# Designing a nanobody against a rubredoxin-like protein

The target is a rubredoxin-like domain-containing protein from Weeksellaceae.

Target sequence: MIEYNCRVCGFNIFPDEFWEDESPTYLICPCCGCESGNDDYKIDSIKQYRDIWISKGAKWFNPKEIPEDWHLEEQLEKIPTKFR

Starting nanobody, numbered sequentially rather than by an antibody scheme: QVQLQESGGGLVQAGGSLRLSCAASGRTSFPFNNGWFRQAPGKEREFVAAINWFLDETKYVDSVKGRFTISRDNSKNTVYLEMNSLKPEDTAVYYCGATRLISDIAVGPEDYDYWGQGTQVTVSS

Folding the sequences together gives this model.
């Protein structure tokens, strides 16, 4: 199973990959800064990271990558169900 | 594994300025929590400054407040310590450290997972 959506914030990094089956790519989400394999290994860690990130204003790690007309609530709907 | 390399140390007269850099390399990203520590001969390693990008927080030891500024540039995987109004008591080997702590800003050396080799700063009177 290839994962294109950040487990924390839902950002779609296609055609790059955050996870290939059980193997992380160690790619950094340009939105929330989450590193695959380090910050998103356990569901509790994912939820803690997300809660803190949102409480600090959901800042983009790479502001130059913010899509036009970006809305946090719409992106959070893209989080895979099992990581919500 | 993360490798950290300090640079920018040297000899400077009291009242002068230096800018230290800490560059990260390796397979993982540069951790969010970065710190500068210093160690003078015969003394324990002392906290100087820390930055946690994820929490948007900085901390400084009282003796450097207003004179030193820690910052980071995510695009360059580099952390800086700008040191102004240097005093002879600032003379030490300066070490950068890093950890991926996101729940609080790390100020104790035991909280840090990665360390550089150090760069000497000497402030002459």
């Amino acid at each position: 199973m290839i994962e294109y959506n950040c487990r924390v914030c839902g950002f779609n990094i296609f055609p790059d990959e955050f996870w290939e089956d059980e193997s992380p790519t160690y790619l950094i989400c340009p939105c929330c800064g989450c590193e695959s394999g380090n910050d998103d290994y356990k569901i509790d860690s994912i939820k803690q990271y997300r809660d803190i990130w949102i409480s600090k204003g959901a800042k983009w790690f790479n502001p130059k990558e913010i899509p036009e007309d970006w809305h946090l609530e719409e992106q959070l709907e893209k989080i895979p169900t099992k990581f919500r | 594994q993360v490798q950290l390399q300090e640079s920018g140390g040297g000899l400077v007269q009291a009242g002068g300025s230096l800018r230290l850099s800490c560059a990260a390399s390796g397979r993982t990203s540069f951790p969010f929590n970065n710190g500068w520590f210093r160690q003078a001969p015969g003394k324990e390693r002392e906290f100087v400054a820390a930055i946690n990008w994820f929490l948007d927080e900085t901390k400084y030891v009282d003796s450097v407040k207003g004179r030193f500024t820690i910052s980071r540039d995510n695009s360059k995987n580099t952390v800086y310590l700008e040191m102004n109004s240097l005093k002879p008591e600032d003379t030490a080997v300066y070490y950068c450290g890093a950890t991926r702590l996101i729940s609080d800003i790390a100020v104790g050396p035991e909280d840090y997972d990665y360390w550089g080799q150090g760069t000497q700063v000497t402030v002459s009177s």

Every structure and binding outcome here comes from computation rather than experiment.

## T to N at position 28

Q: What does swapping T to N at position 28, in the binder's CDR1, do?

A: The variant ranks higher than the start and becomes the incumbent, the design that further swaps build on. The starting nanobody cannot be placed reliably on the target, whereas this one can. Its N28 only grazes target Y26, L27 and I28, so the contacts do little to explain the gain.

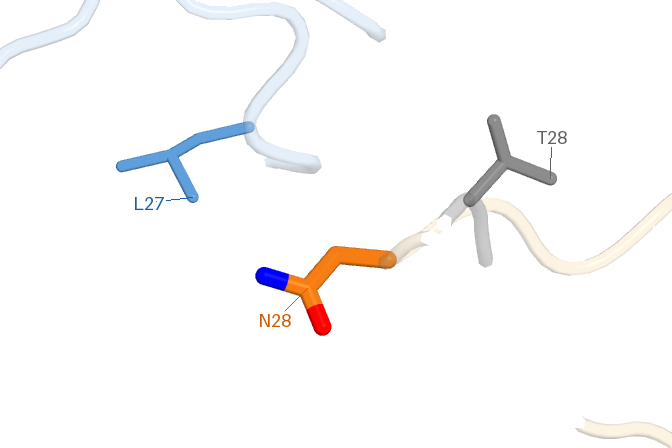
T to N at position 28, with the old binder laid onto the new pose, the old side chain gray, the new one orange and target L27 blue. Here and below, any dashes link polar atoms that lie close in one sampled model; a bond that most other predictions lack is treated as absent in the text.

## R to N at position 100

Q: How does R to N at position 100, in CDR3, compare?

A: It scores far below the incumbent. Binder R100 forms salt bridges with target E35 and D39 and hydrogen-bonds to the backbone of G33. With asparagine, no dependable pose emerges. A short, neutral amide probably cannot replace a long, positive side chain at this acidic patch.

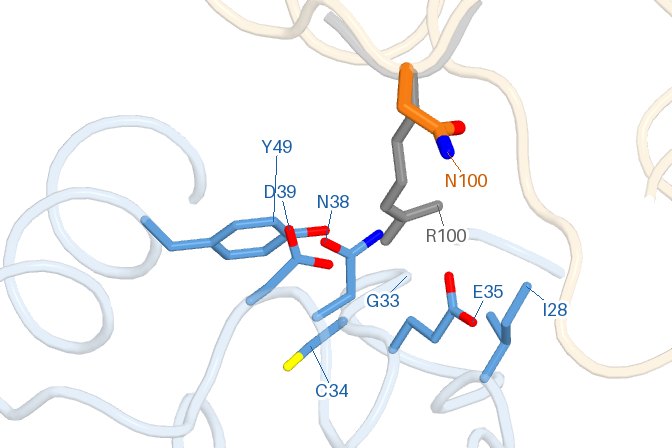
R to N at position 100, laid onto the earlier pose near target G33, E35 and D39.

## S to T at position 29, R to G at position 100

Q: What happens with S to T at position 29 in CDR1, together with R to G at position 100?

A: The pair is predicted to weaken binding greatly and is dropped. Binder S29 only brushes target I28, while R100 pairs with the acidic patch, and after the swaps the binder's placement is uncertain. Losing arginine is the likelier cause, though the effects are not separated.

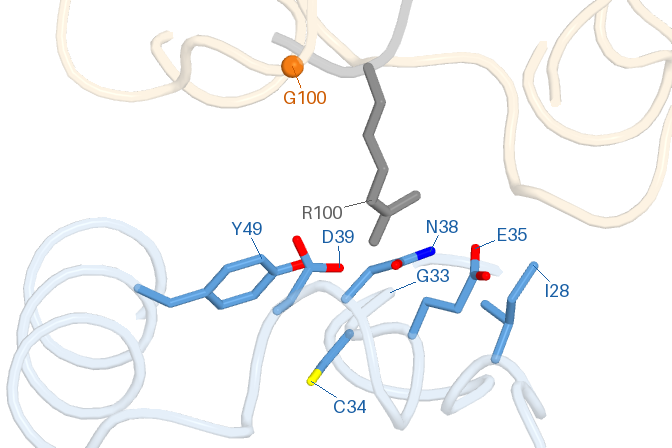
R to G at position 100, with target G33, E35, N38 and D39.

## R to I at position 100

Q: Where does R to I at position 100 rank?

A: It ranks lower, so R100 stays. Isoleucine can supply neither the salt bridges to target E35 and D39 nor a side-chain hydrogen bond to G33, which plausibly explains why the variant finds no convincing pose.

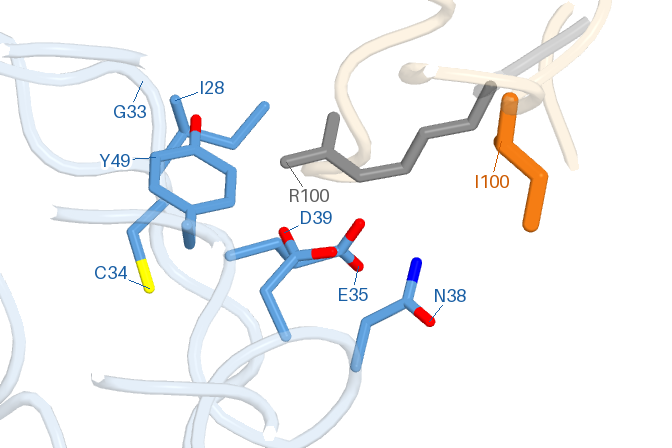
R to I at position 100, overlaid on the earlier pose beside target G33, E35 and D39.

## F to L at position 54

Q: What is the effect of F to L at position 54, in CDR2?

A: The swap is predicted to strengthen binding and is kept. Like phenylalanine, leucine rests against Y49, I52 and W53 on a target helix. Elsewhere, binder N28 now lies against target Y26 and binder W53 against target C32, while R100 loses its bond to the target's G33 backbone. The smaller hydrophobic side chain may let nearby loops settle differently.

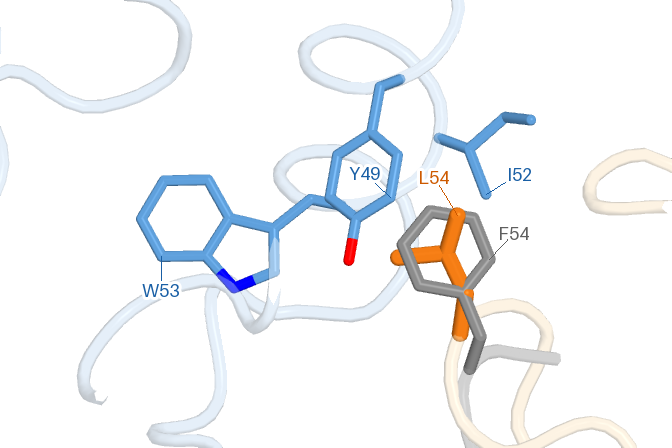
F to L at position 54, with target Y49, I52 and W53.

## F to R at position 32, L to M at position 54

Q: How does the binder fare with F to R at position 32 in CDR1 and L to M at position 54?

A: This variant scores below the incumbent and is set aside. Binder F32 only skims target G33, D39, Y49 and F61. R32 hydrogen-bonds to the G33 backbone, forms salt bridges with E35 and D39, and leans on F61. M54 keeps leucine's partners, and binder N28 gains contact with target L27. These richer contacts do not explain the decline, and neither swap can be blamed alone.

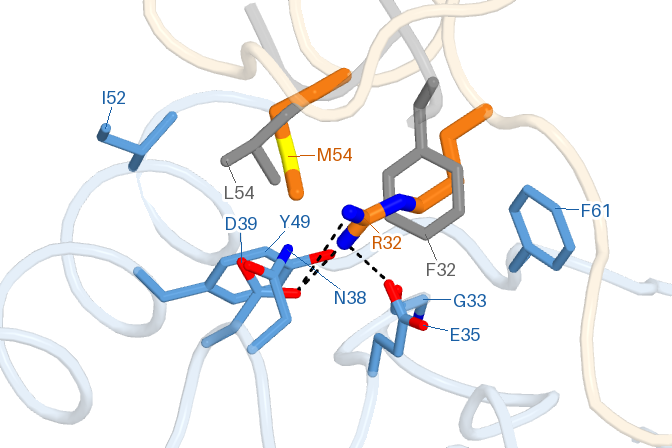
F to R at position 32 and L to M at position 54, with target G33, E35, D39, Y49, I52 and F61.

## R to T at position 100

Q: With L54 in place, what does R to T at position 100 do?

A: The variant is predicted to bind far worse, so arginine remains. In this incumbent, R100 has only glancing contact with target E35 and N38, yet threonine leaves the binder without a trustworthy pose. Such light contacts hardly account for the loss, although longer-range charge attraction might contribute.

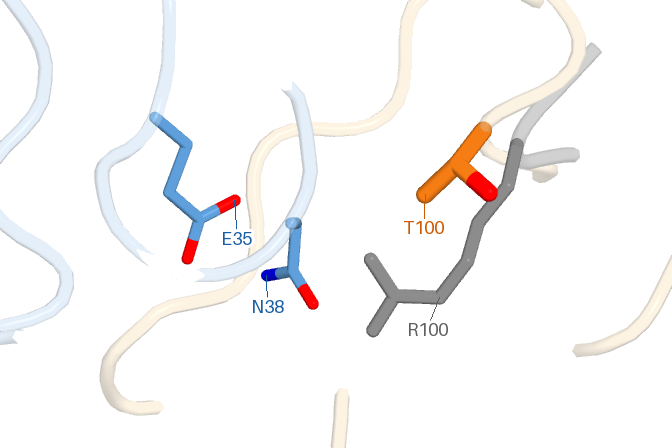
R to T at position 100, laid onto the earlier pose near target E35 and N38.

## F to W at position 32, L to F at position 54

Q: What follows from F to W at position 32 combined with L to F at position 54?

A: The pair ranks far lower and is discarded. The light contacts of F32 and the fit of L54 against the target helix give way to an unresolved placement. An earlier incumbent holds a pose with F54 and differs only at position 32, which suggests that tryptophan fits poorly there, perhaps through bulk.

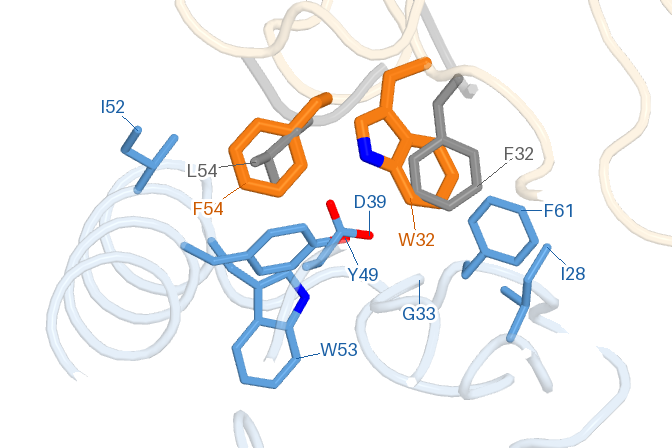
L to F at position 54 and F to W at position 32, with target G33, D39, Y49, I52, W53 and F61.

## S to H at position 29, F to I at position 30

Q: How do the CDR1 swaps S to H at position 29 and F to I at position 30 fare?

A: Together they score above the incumbent, and both carry forward. S29 has no persistent target contact, whereas H29 sits against I28 on a target strand. F30 grazes target I28 and E35, while I30 has no regular partner. Binder S103 gains a hydrogen bond to target Q48, and N28 loses its packing against target Y26. Covering I28 may help, but neither swap is isolated.

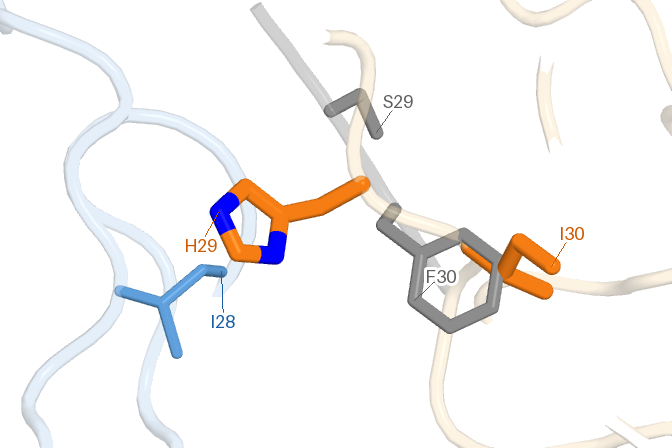
S to H at position 29 and F to I at position 30 near target I28, with the old binder laid onto the new pose.

## R to Y at position 100

Q: What is expected from R to Y at position 100?

A: Predicted binding weakens sharply, and the incumbent stands. Tyrosine keeps contact with target N38 and lies against E35, but a hydrogen bond replaces the salt bridge to E35. Hydrogen bonds from the binder's L55 backbone to target K56 and from S103 to target Q48 also disappear. The neutral ring seems both to match the acid less well and to disturb other contacts.

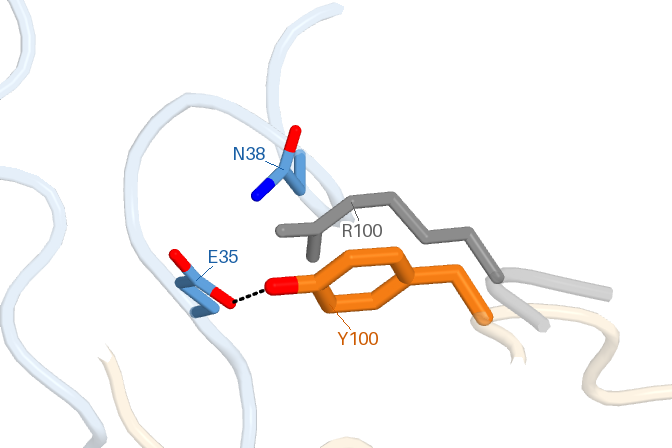
R to Y at position 100, with target E35 and N38.

## F to K at position 32

Q: Where does F to K at position 32 leave the design?

A: It ranks higher and becomes the incumbent. F32 rests on target Y49. K32 keeps that contact, reaches target G33 and F61, hydrogen-bonds to the G33 backbone and forms a salt bridge with D39. Lysine appears to suit this mixed site, with its carbon chain beside the rings and its charged tip at the acid. The gain comes despite binder L55 losing contact with target I52 and S103 losing its bond to target Q48.

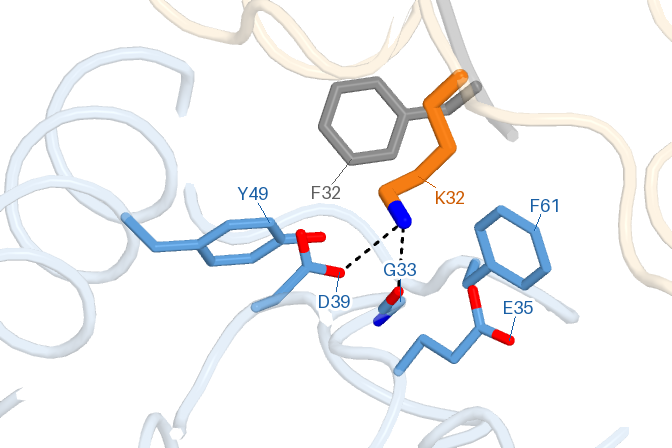
F to K at position 32, with target G33, E35, D39, Y49 and F61.

## I to T at position 102

Q: What does I to T at position 102, in CDR3, change?

A: The variant is predicted to bind worse, so I102 stays. Isoleucine nestles against Q48, Y49 and I52 of the target helix. Of these, threonine keeps only Y49, while hydrogen-bonding to target D39. Binder W53 also gains contact with target G33, and the R100 backbone bonds to target N38. These additions apparently do not repay the lost nonpolar cover.

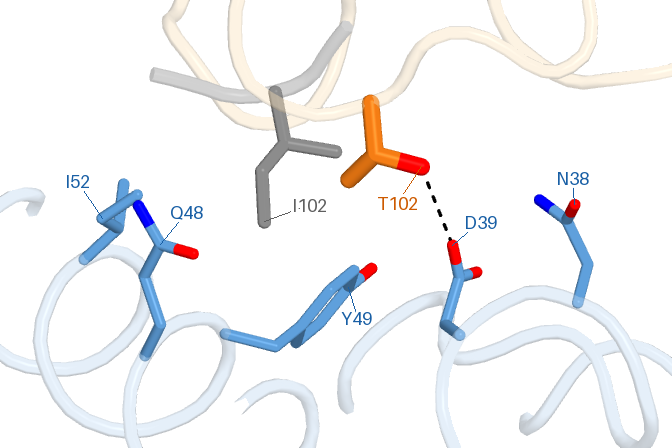
I to T at position 102, with target D39, Q48, Y49 and I52.

## K to D at position 32, S to P at position 103

Q: How does K to D at position 32 fare alongside S to P at position 103, in CDR3?

A: The pair scores far below the incumbent and is dropped. D32 loses all of lysine's steady contacts, although binder R100 picks up a salt bridge to target D39. P103, like serine, merely brushes target Q48 and I52. A negative charge near the acidic patch is the likelier culprit, but proline could also alter the loop.

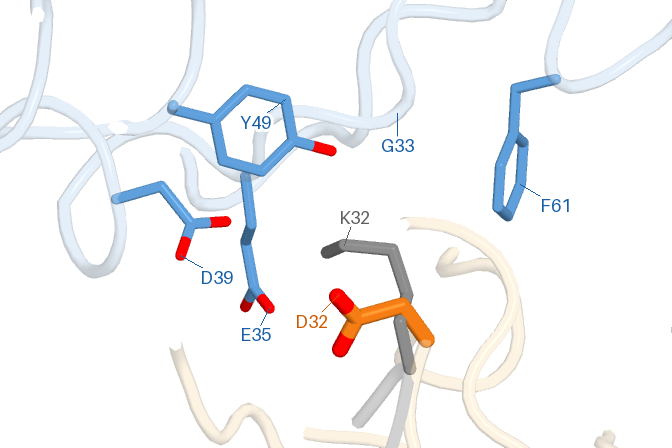
K to D at position 32, with target G33, E35, D39, Y49 and F61.

## R to Q at position 100

Q: What is the result of R to Q at position 100?

A: Glutamine ranks lower, and R100 is retained. Both side chains lie against target N38, but only arginine forms the salt bridge with E35. With no other contact changing, the comparison suggests that the positive charge itself matters.

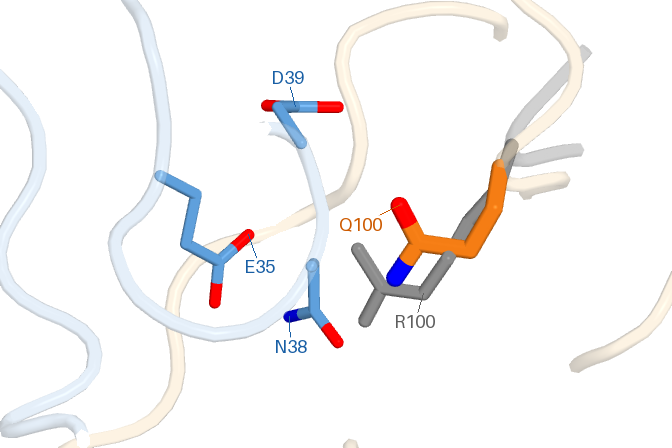
R to Q at position 100, with target E35, N38 and D39.

## H to N at position 29, W to R at position 53

Q: What happens when H to N at position 29 accompanies W to R at position 53, in CDR2?

A: The variant is predicted to bind far worse and is not kept. N29 preserves histidine's contact with target I28, lies against E35, and hydrogen-bonds to E35 and the Y26 backbone. Binder W53 contacts target C32, W60 and F61, of which R53 keeps only F61. Binder E57 gains a salt bridge to target K56. Removing the large ring from a hydrophobic patch probably outweighs these gains, though the swaps are tested together.

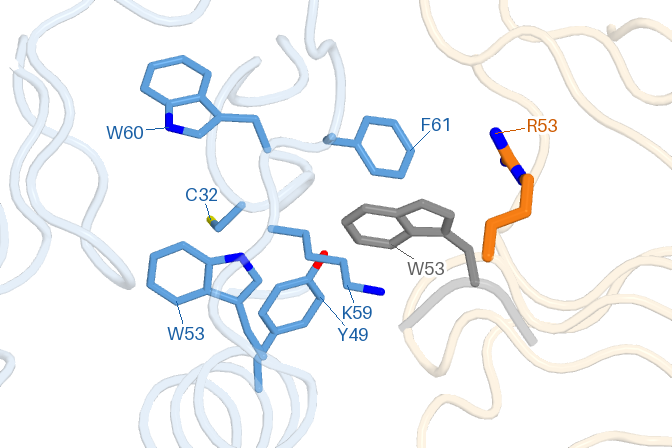
W to R at binder position 53, with target C32, K59, W60 and F61.

## H to N at position 29, S to D at position 103

Q: What if H to N at position 29 is paired with S to D at position 103?

A: This pair is predicted to strengthen binding, and both swaps join the incumbent. N29 again keeps contact with target I28 and adds hydrogen bonds to E35 and the Y26 backbone. D103 hydrogen-bonds to target Q48, which serine only grazes. Either swap could supply the gain, and the result adds to the suspicion that R53 causes the preceding loss.

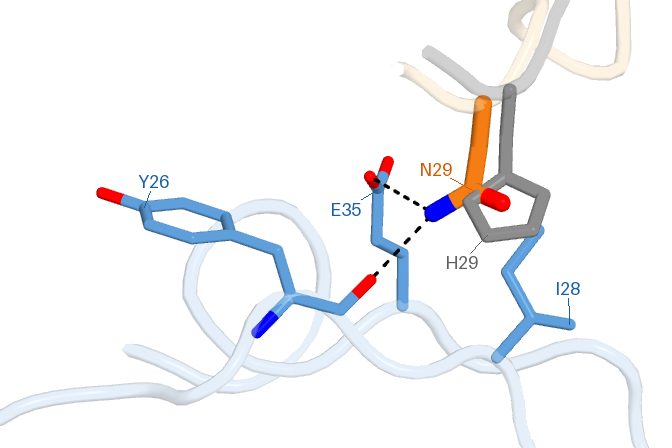
H to N at position 29, with target Y26, I28 and E35.

## N to S at position 29

Q: How does N to S at position 29 compare?

A: Serine scores below asparagine, so N29 stays. S29 still meets target I28 but loses the contact with E35 and the hydrogen bonds to E35 and the Y26 backbone. This single swap suggests that the amide links strand partners that a short hydroxyl side chain cannot span.

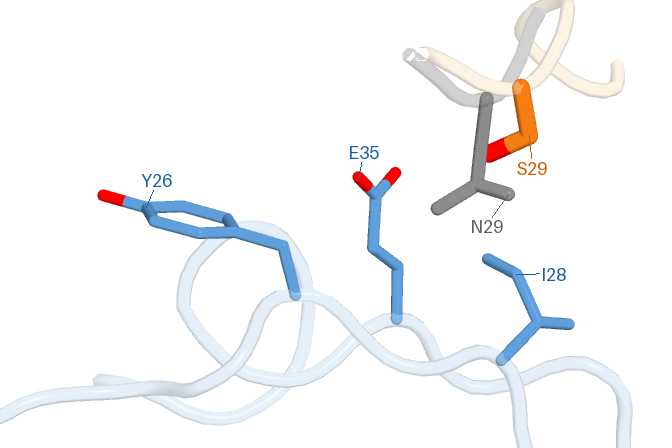
N to S at position 29, with target Y26, I28 and E35.

## The resulting design and the target's preferences

The best design overall is the variant that introduces N29 and D103 together. Relative to the start it carries N28, N29, I30, K32, L54 and D103, and it ranks far higher, with a confidently predicted interface.

Final sequence: QVQLQESGGGLVQAGGSLRLSCAASGRNNIPKNNGWFRQAPGKEREFVAAINWLLDETKYVDSVKGRFTISRDNSKNTVYLEMNSLKPEDTAVYYCGATRLIDDIAVGPEDYDYWGQGTQVTVSS

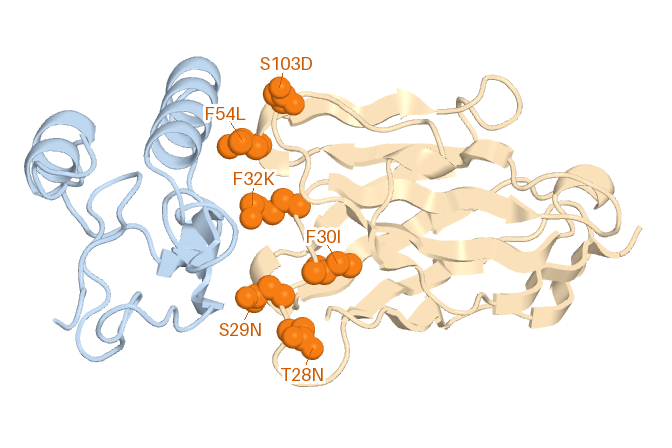
The whole final complex, with the target pale blue, the binder pale orange and side chains that differ from the start as orange spheres.

The predictions favor positive side chains at the target's acidic patch, with binder K32 at D39 and R100 at E35. Every replacement tried for R100 ranks lower. Charge alone may not suffice at position 32, since the R32 variant also falls behind, albeit with a second swap.

They also favor nonpolar cover. Binder L54 and I102 share the target helix around Y49 and I52, while binder W53 lies among target loop residues C32, K59, W60 and F61.

Polar contacts complete the modelled interface. Binder N29 bonds to target E35 and the Y26 backbone, and D103 to target Q48, although the benefit of D103 is not isolated. Binder D56 forms a salt bridge with target K59, and framework N74 bonds to the target's F61 backbone, but neither position is varied.

The predictions argue against removing the charge at binder position 100, using threonine at 102, returning to phenylalanine at 54 or shortening N29 to serine. With less certainty, because the swaps come in pairs, they also disfavor aspartate or tryptophan at 32 and arginine at 53.